# Reading a minibinder's interface with an acyl carrier protein

The target is acyl carrier protein/NADH dehydrogenase (ubiquinone) 1 alpha/beta subcomplex 1 from Spirosomataceae. Every structure and binding outcome here comes from computation, not measurement.

Target sequence: MKFNTSTLTQFLSRNFYINPRLISPQKRFYADLGMNSLEFLEVVVYLENTYGITLPDNEIDKVQTIRQLSELIEANLIAVEA

Starting 78-residue minibinder: SQLDQEAALLAEMQAIFKRMHELLTQIVGGQDALAANGPDGEIIASIERKKKELKALIREYDATREERLRKVAARLAQ

Folding the sequences together gives this model.
């Protein structure tokens, strides 16, 4: 199953009604996109459910930006398929 | 010290977030089960209890995060 930062950007735009022109890999979920903790958690759980993965909580805690989350998901998808 | 206080708040945030993550995963799983198998009073009641706990944890997480950010900002302003 393919996943990259563009996939995450499209997901955020469609499911959280964020102006896609404001979404880029460097944007921070809380500080830049104005998301609250529930919205961020919903993104995480939705992606886990969609791709059949479980992201480690200690790695999720390090995520601030769209790029960081997409890299974490990619790493966990690769590990599952290997 | 200021760094010790910030670390304690971060550890508290991490513990709260872990529980929030577990609760939402269970809520989604329960909702999926209801969609697949039809209404179940025990699953419905369990989801409602978890939603109530989740709402409380969200408030605690957000308050703790704001406190930590204030301490970080104060330290960096020195």
């Amino acid at each position: 199953m393919k996943f990259n930062t563009s996939t995450l950007t499209q997901f955020l735009s469609r499911n959280f009604y964020i102006n896609p022109r404001l979404i880029s890999p460097q944007k921070r979920f809380y500080a830049d996109l104005g998301m609250n903790s529930l919205e961020f958690l919903e993104v995480v759980v939705y992606l886990e459910n969609t791709y059949g993965i479980t992201l480690p909580d200690n790695e999720i805690d390090k995520v601030q930006t769209i790029r960081q989350l997409s890299e974490l998901i990619e790493a966990n998808l690769i590990a599952v398929e290997a | 010290s200021q760094l010790d206080q910030e670390a304690a708040l971060l550890a508290e945030m991490q513990a709260i977030f872990k529980r929030m993550h577990e609760l939402l995963t269970q809520i989604v799983g329960g909702q999926d089960a209801l969609a697949a198998n039809g209404p179940d009073g025990e699953i419905i009641a369990s989801i409602e209890r978890k939603k109530k706990e989740l709402k409380a944890l969200i408030r605690e997480y957000d308050a703790t995060r704001e406190e930590r950010l204030r301490k970080v900002a104060a330290r960096l302003a020195q």

Two binder helices meet a mostly helical site. On helix 1, Phe17, Met20, Leu24 and Val28 cover a hydrophobic patch around target Leu41 and Val45, while Lys18 and His21 meet its acidic edge. Helix 2 lies against target Tyr30, Ser37 and Leu38. Each step mutates the parent, meaning the best binder so far.

## 1. D62N

Let's talk about D62N, on helix 2, where Asp62 hydrogen-bonds to target Ser37. It is predicted to hurt binding greatly, and no reliable pose emerges. Asparagine is similar in size but neutral, suggesting that the charged acceptor matters.

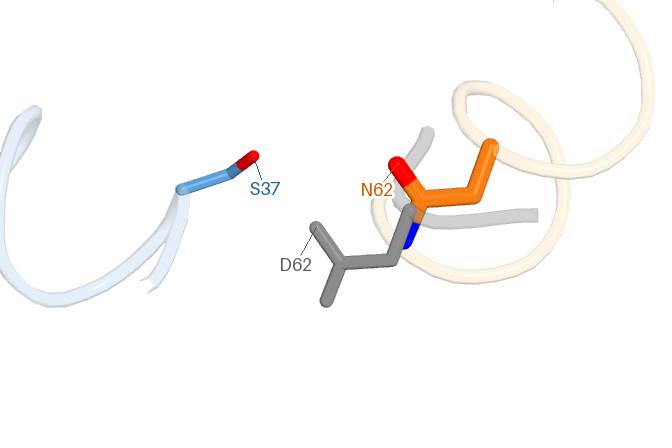
D62N beside target Ser37, with the old side chain gray, the new one orange and target residues blue. The close-ups each come from a single predicted structure, whose polar contacts are dashed; the description keeps to bonds found in a majority of the models.

## 2. K18R + H21M

Lys18 rests against target Asp57; His21 touches target Leu41 and hydrogen-bonds to Glu48 and Asp57. Carrying both mutations, the binder is severely impaired in predicted binding. Its placement is uncertain. Methionine cannot replace those hydrogen bonds, though either mutation could be responsible.

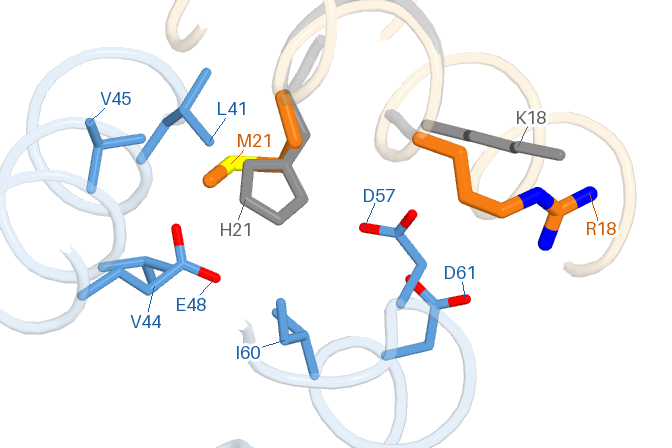
K18R + H21M laid onto the parent's pose, near target Leu41, Glu48 and Asp57.

## 3. Q14A + M20L

On helix 1, Gln14 contacts target Asp61 and Met20 contacts target Leu41. This variant may well bind far less tightly than the parent, the prediction says. Without a dependable pose, we cannot separate alanine's shorter reach from leucine's branched shape.

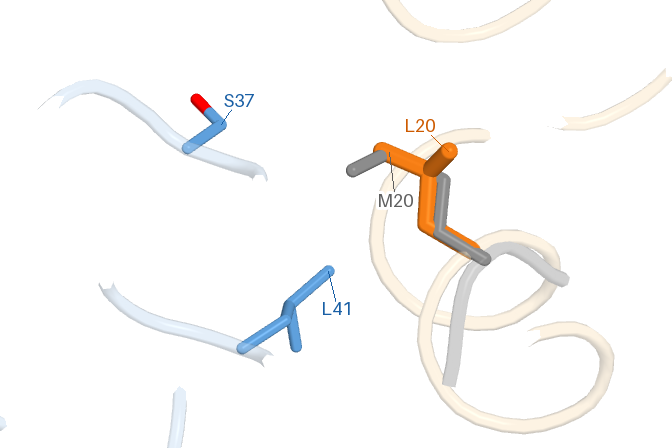
M20L beside target Ser37 and Leu41.

## 4. T25Y

Thr25, on helix 1, only grazes target Val45 and Glu48. T25Y leaves the design a weaker predicted binder. The new contacts are unresolved; perhaps a ring is too bulky here.

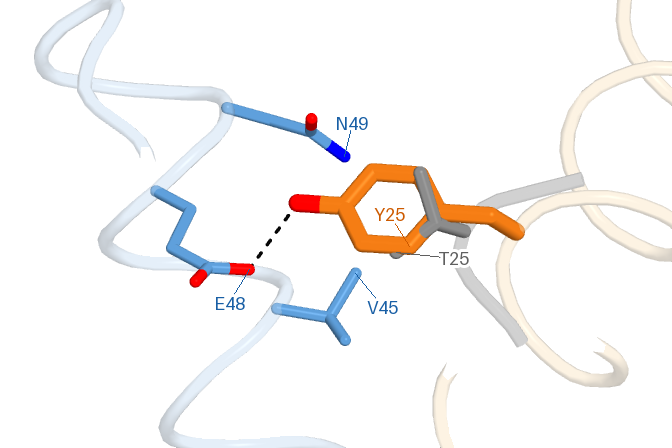
T25Y near target Val45, Glu48 and Asn49.

## 5. M20Y + R65F

Met20 sits against target Leu41, and Arg65, on helix 2, against target Tyr30. Relative to the parent, the pair makes the modelled interaction much weaker, with no settled pose. Rigid rings may fit poorly where flexible chains lay.

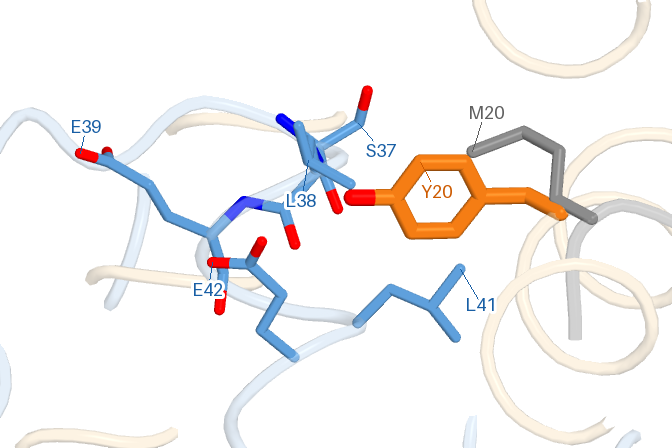
M20Y laid onto the parent's pose, near target Ser37, Leu38 and Leu41.

## 6. L24V

Leu24 nestles among target Leu41, Glu42 and Val45. Given L24V, the variant is expected to fall short of the parent in binding. Its pose is uncertain, but valine is plausibly too short to span this patch.

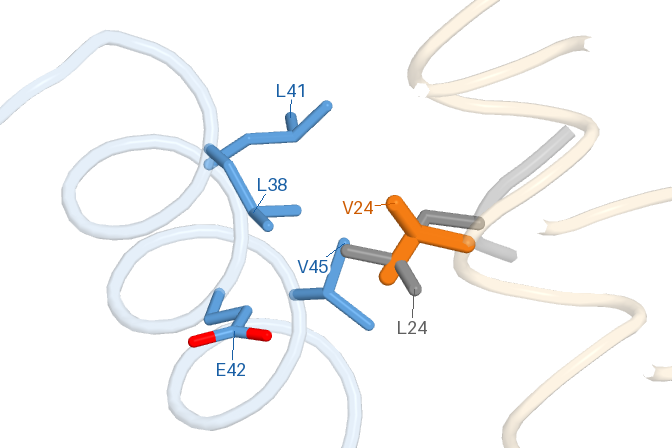
L24V near target Leu41, Glu42 and Val45.

## 7. Q14D + A15P

Let's talk about Q14D + A15P: Gln14 touches target Asp61, while Ala15 has no lasting target contact. The pair badly hurts predicted binding and yields no trustworthy pose. Aspartate could repel target Asp61, and proline could disrupt helix 1.

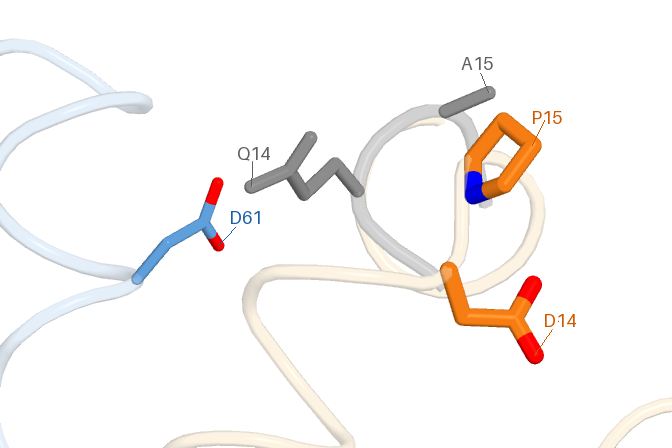
Q14D + A15P laid onto the parent's pose, beside target Asp61.

## 8. D62H

We return to Asp62 and its hydrogen bond with target Ser37. Carrying D62H, the binder is greatly impaired in computed binding and cannot be placed reliably. Histidine, like asparagine, lacks the negative charge, again pointing to the carboxylate.

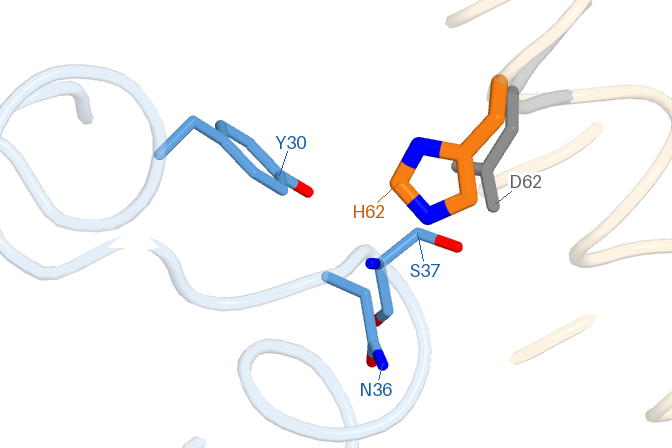
D62H laid onto the parent's pose, near target Tyr30, Asn36 and Ser37.

## 9. F17H + T25I

Phe17 lies against target Phe40, Leu41 and Ile60; Thr25 skims target Val45 and Glu48. By prediction, the variant may well bind much less tightly than the parent. No clear pose results. Polar histidine probably suits that hydrophobic cluster poorly, although T25I may contribute.

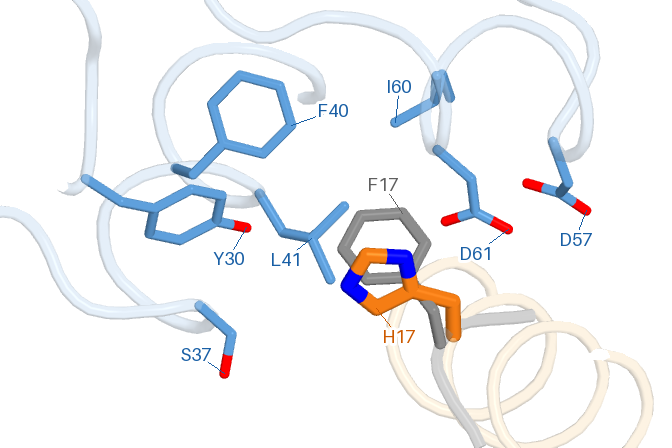
F17H near target Phe40, Leu41 and Ile60.

## 10. R65I

Arg65 leans on target Tyr30. R65I leaves the design a weaker binder in the model, with its contacts undetermined. Short, branched isoleucine presumably cannot lie along the ring as arginine can.

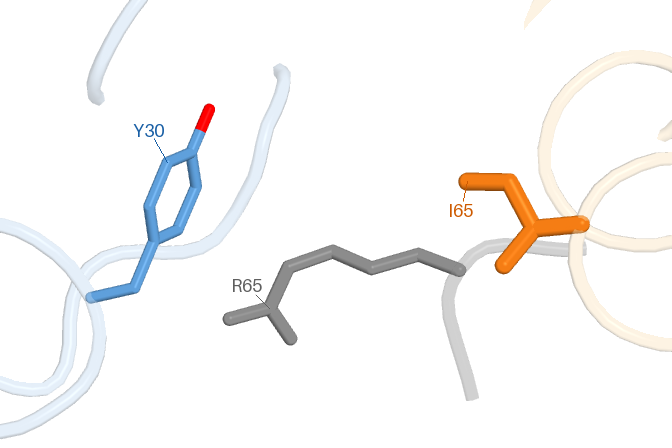
R65I beside target Tyr30.

## 11. D32A

Asp32, on helix 1, just brushes target Asn49. Relative to the parent, D32A makes the predicted interaction stronger, and this variant becomes the parent. Ala32 has no persistent target contact, so contacts do not explain the gain. Alanine may stabilize the helix, or removing a negative charge may ease the approach to an acidic surface.

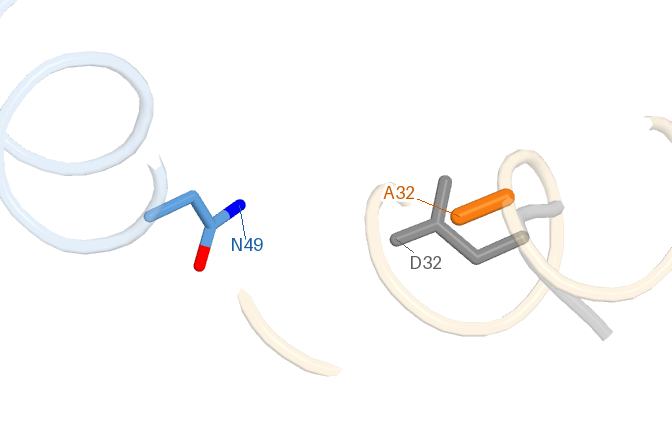
D32A near target Asn49.

## 12. L24V + I58V

Leu24 touches target Leu41, Glu42 and Val45; Ile58, on helix 2, touches target Leu38. Given both valines, the variant is expected to fall short of the parent in binding. Val24 loses target Glu42, while Val58 keeps target Leu38, now also touched by binder Leu54. As in step 6, reduced reach at position 24 is a likely cause.

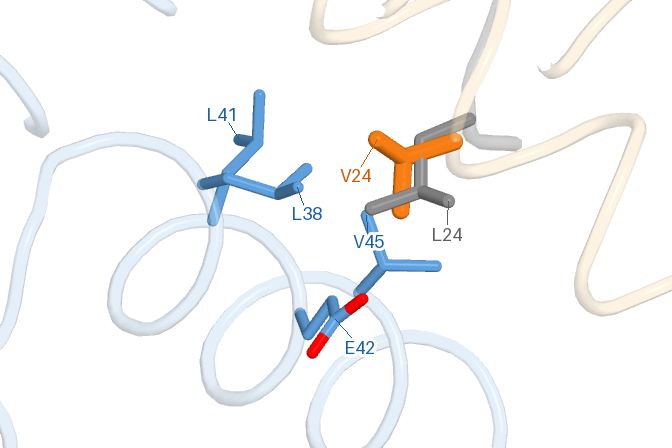
L24V beside target Leu38, Leu41, Glu42 and Val45.

## 13. I58S + Y61E

Let's talk about I58S + Y61E, where Ile58 meets target Leu38 and Tyr61 meets target Ser37. The pair helps predicted binding and is carried forward.

Ser58 only grazes target Leu38, and Glu61 hydrogen-bonds to target Ser37 as Asp62 loses that bond. Met20 gains contact with target Ser37 and Leu38, and Val28 with target Asn49. The binder may be settling differently while keeping a carboxylate on the target serine; neither mutation earns the credit alone.

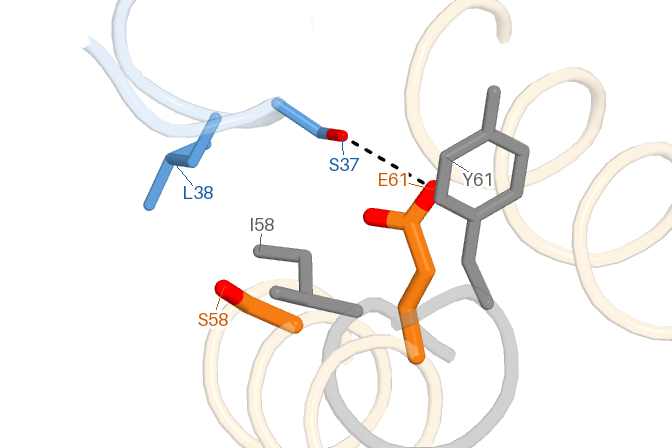
I58S + Y61E beside target Ser37 and Leu38.

## 14. K55Y + E61Y

Lys55, on helix 2, has no stable target contact, and Glu61 hydrogen-bonds to target Ser37. As modelled, this variant may well bind more tightly than the parent, which it replaces.

Tyr55 lies against target Leu38, and the restored Tyr61 against target Ser37. Ser58 and Asp62 now both hydrogen-bond to that serine. Meanwhile, Met20 releases target Leu38, and Val28 eases away from target Val45 and Asn49. The added packing and hydrogen bonds plausibly outweigh these losses.

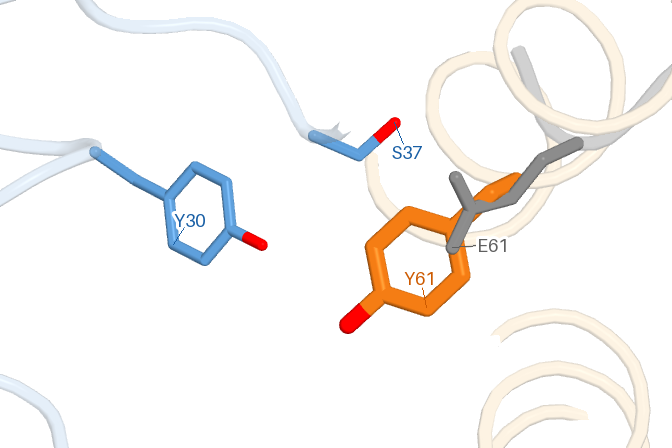
E61Y beside target Tyr30 and Ser37.

## 15. H21W + D62N

His21 hydrogen-bonds to target Glu48 and Asp57, and Asp62 to target Ser37, including its backbone. Carrying both mutations, the binder is heavily impaired in predicted binding and lacks a credible pose. Both polar anchors are probably disturbed, though step 1 suggests D62N could suffice.

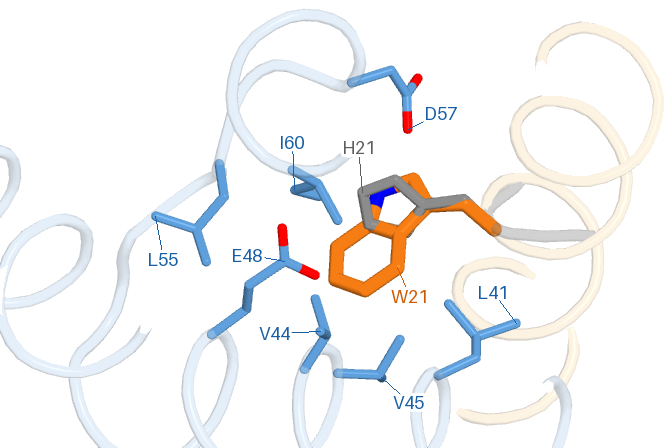
H21W laid onto the parent's pose, near target Leu41, Glu48 and Asp57.

## 16. V28T

Val28 now only skims target Val45 and Asn49. V28T leaves the design about an equally good predicted binder, so the parent stays. Thr28 hydrogen-bonds to target Asn49, but at the rim this may merely replace a bond to water.

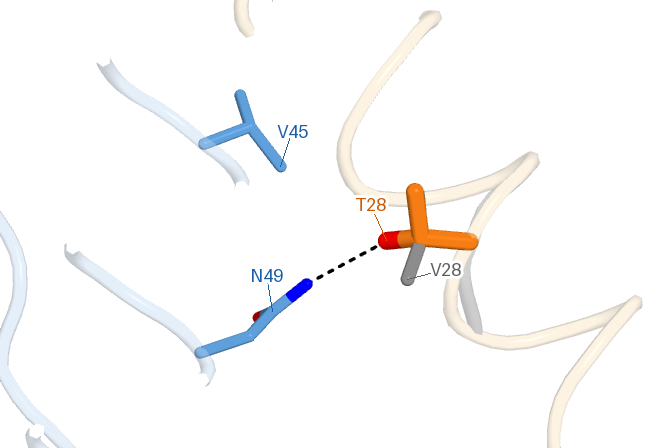
V28T beside target Val45 and Asn49.

## 17. T25V + L54F

Thr25 lightly touches target Val45 and Glu48; Leu54, on helix 2, rests on target Leu38. Relative to the parent, the pair makes the computed interaction far weaker. Val25 stays marginal, Phe54 reaches target Leu38 and Leu41, and Val28 regains target Val45. These contacts do not explain the loss, although crowding by the ring is possible.

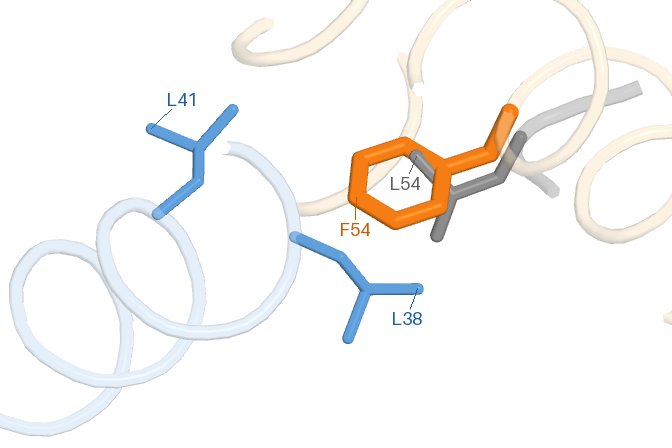
L54F beside target Leu38 and Leu41.

## 18. L24Y

Leu24 still spans target Leu41, Glu42 and Val45. Given L24Y, the variant is expected to roughly equal the parent in binding, and it is not kept. Tyr24 touches the same residues. Together with L24V, this suggests that sufficient reach matters and extra bulk adds little.

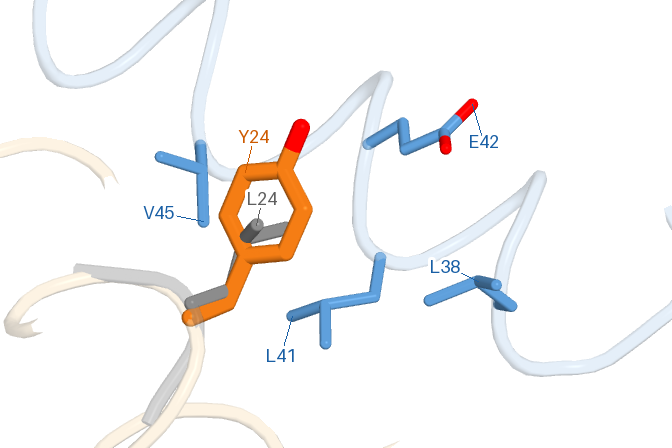
L24Y near target Leu41, Glu42 and Val45.

## 19. H21R + R65Y

Let's talk about H21R + R65Y: His21 bridges target Glu48 and Asp57, and Arg65 contacts target Tyr30. The pair sharply hurts predicted binding.

Yet Arg21 forms salt bridges with both acids, touches target Leu41 and Ile60, and hydrogen-bonds to the backbone of target Leu55. Binder Tyr65 and Tyr61 both engage target Tyr30. These contacts leave the result unexplained; burying and ordering arginine may cost more than it returns.

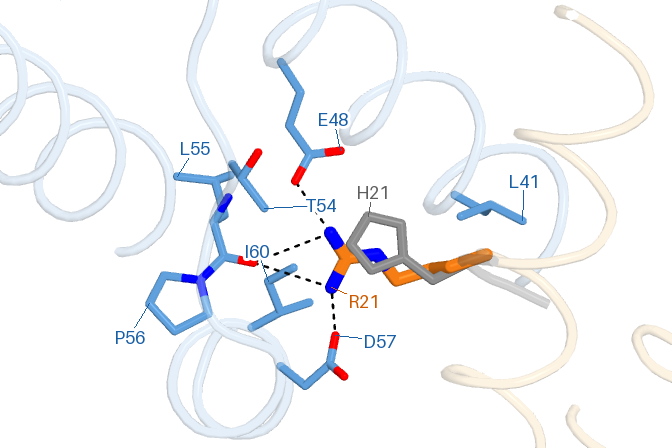
H21R near target Glu48, Leu55 and Asp57.

## What this target wants from a binder

The best design comes from step 14 and is predicted to bind far better than the start. It carries D32A + K55Y + I58S, with position 61 back at tyrosine.

Final sequence: SQLDQEAALLAEMQAIFKRMHELLTQIVGGQAALAANGPDGEIIASIERKKKELYALSREYDATREERLRKVAARLAQ

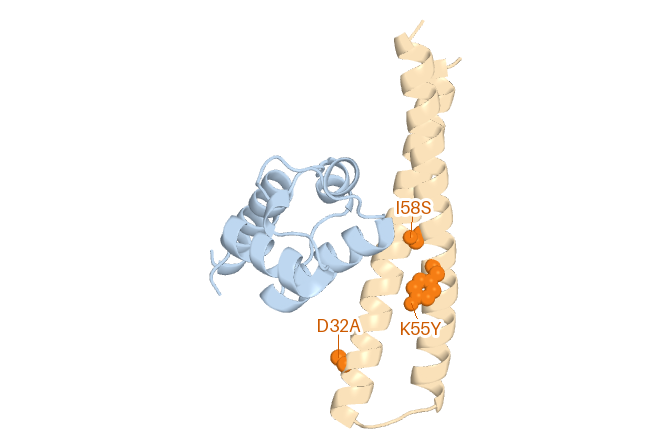
The final complex, target pale blue and binder pale orange, with side chains that differ from the start as orange spheres.

On helix 1, the predictions favor hydrophobic cover for target Leu41 and its neighbors: aromatic Phe17, flexible Met20 and at least leucine's reach at position 24. They favor His21 between target Glu48 and Asp57, with Lys18 alongside, and alanine over aspartate at position 32. Positions 17, 18, 20 and 21 change only in paired mutations, so their individual needs are less certain.

On helix 2, they favor Leu54 and Tyr55 against target Leu38, and long Arg65 against target Tyr30. Around target Ser37, they favor small, polar Ser58, the ring of Tyr61 and the carboxylate of Asp62.

They disfavor removing that carboxylate, shortening Leu24, putting tyrosine at position 25 or isoleucine at 65, and probably introducing proline into helix 1. Extra contacts alone do not ensure better predicted binding.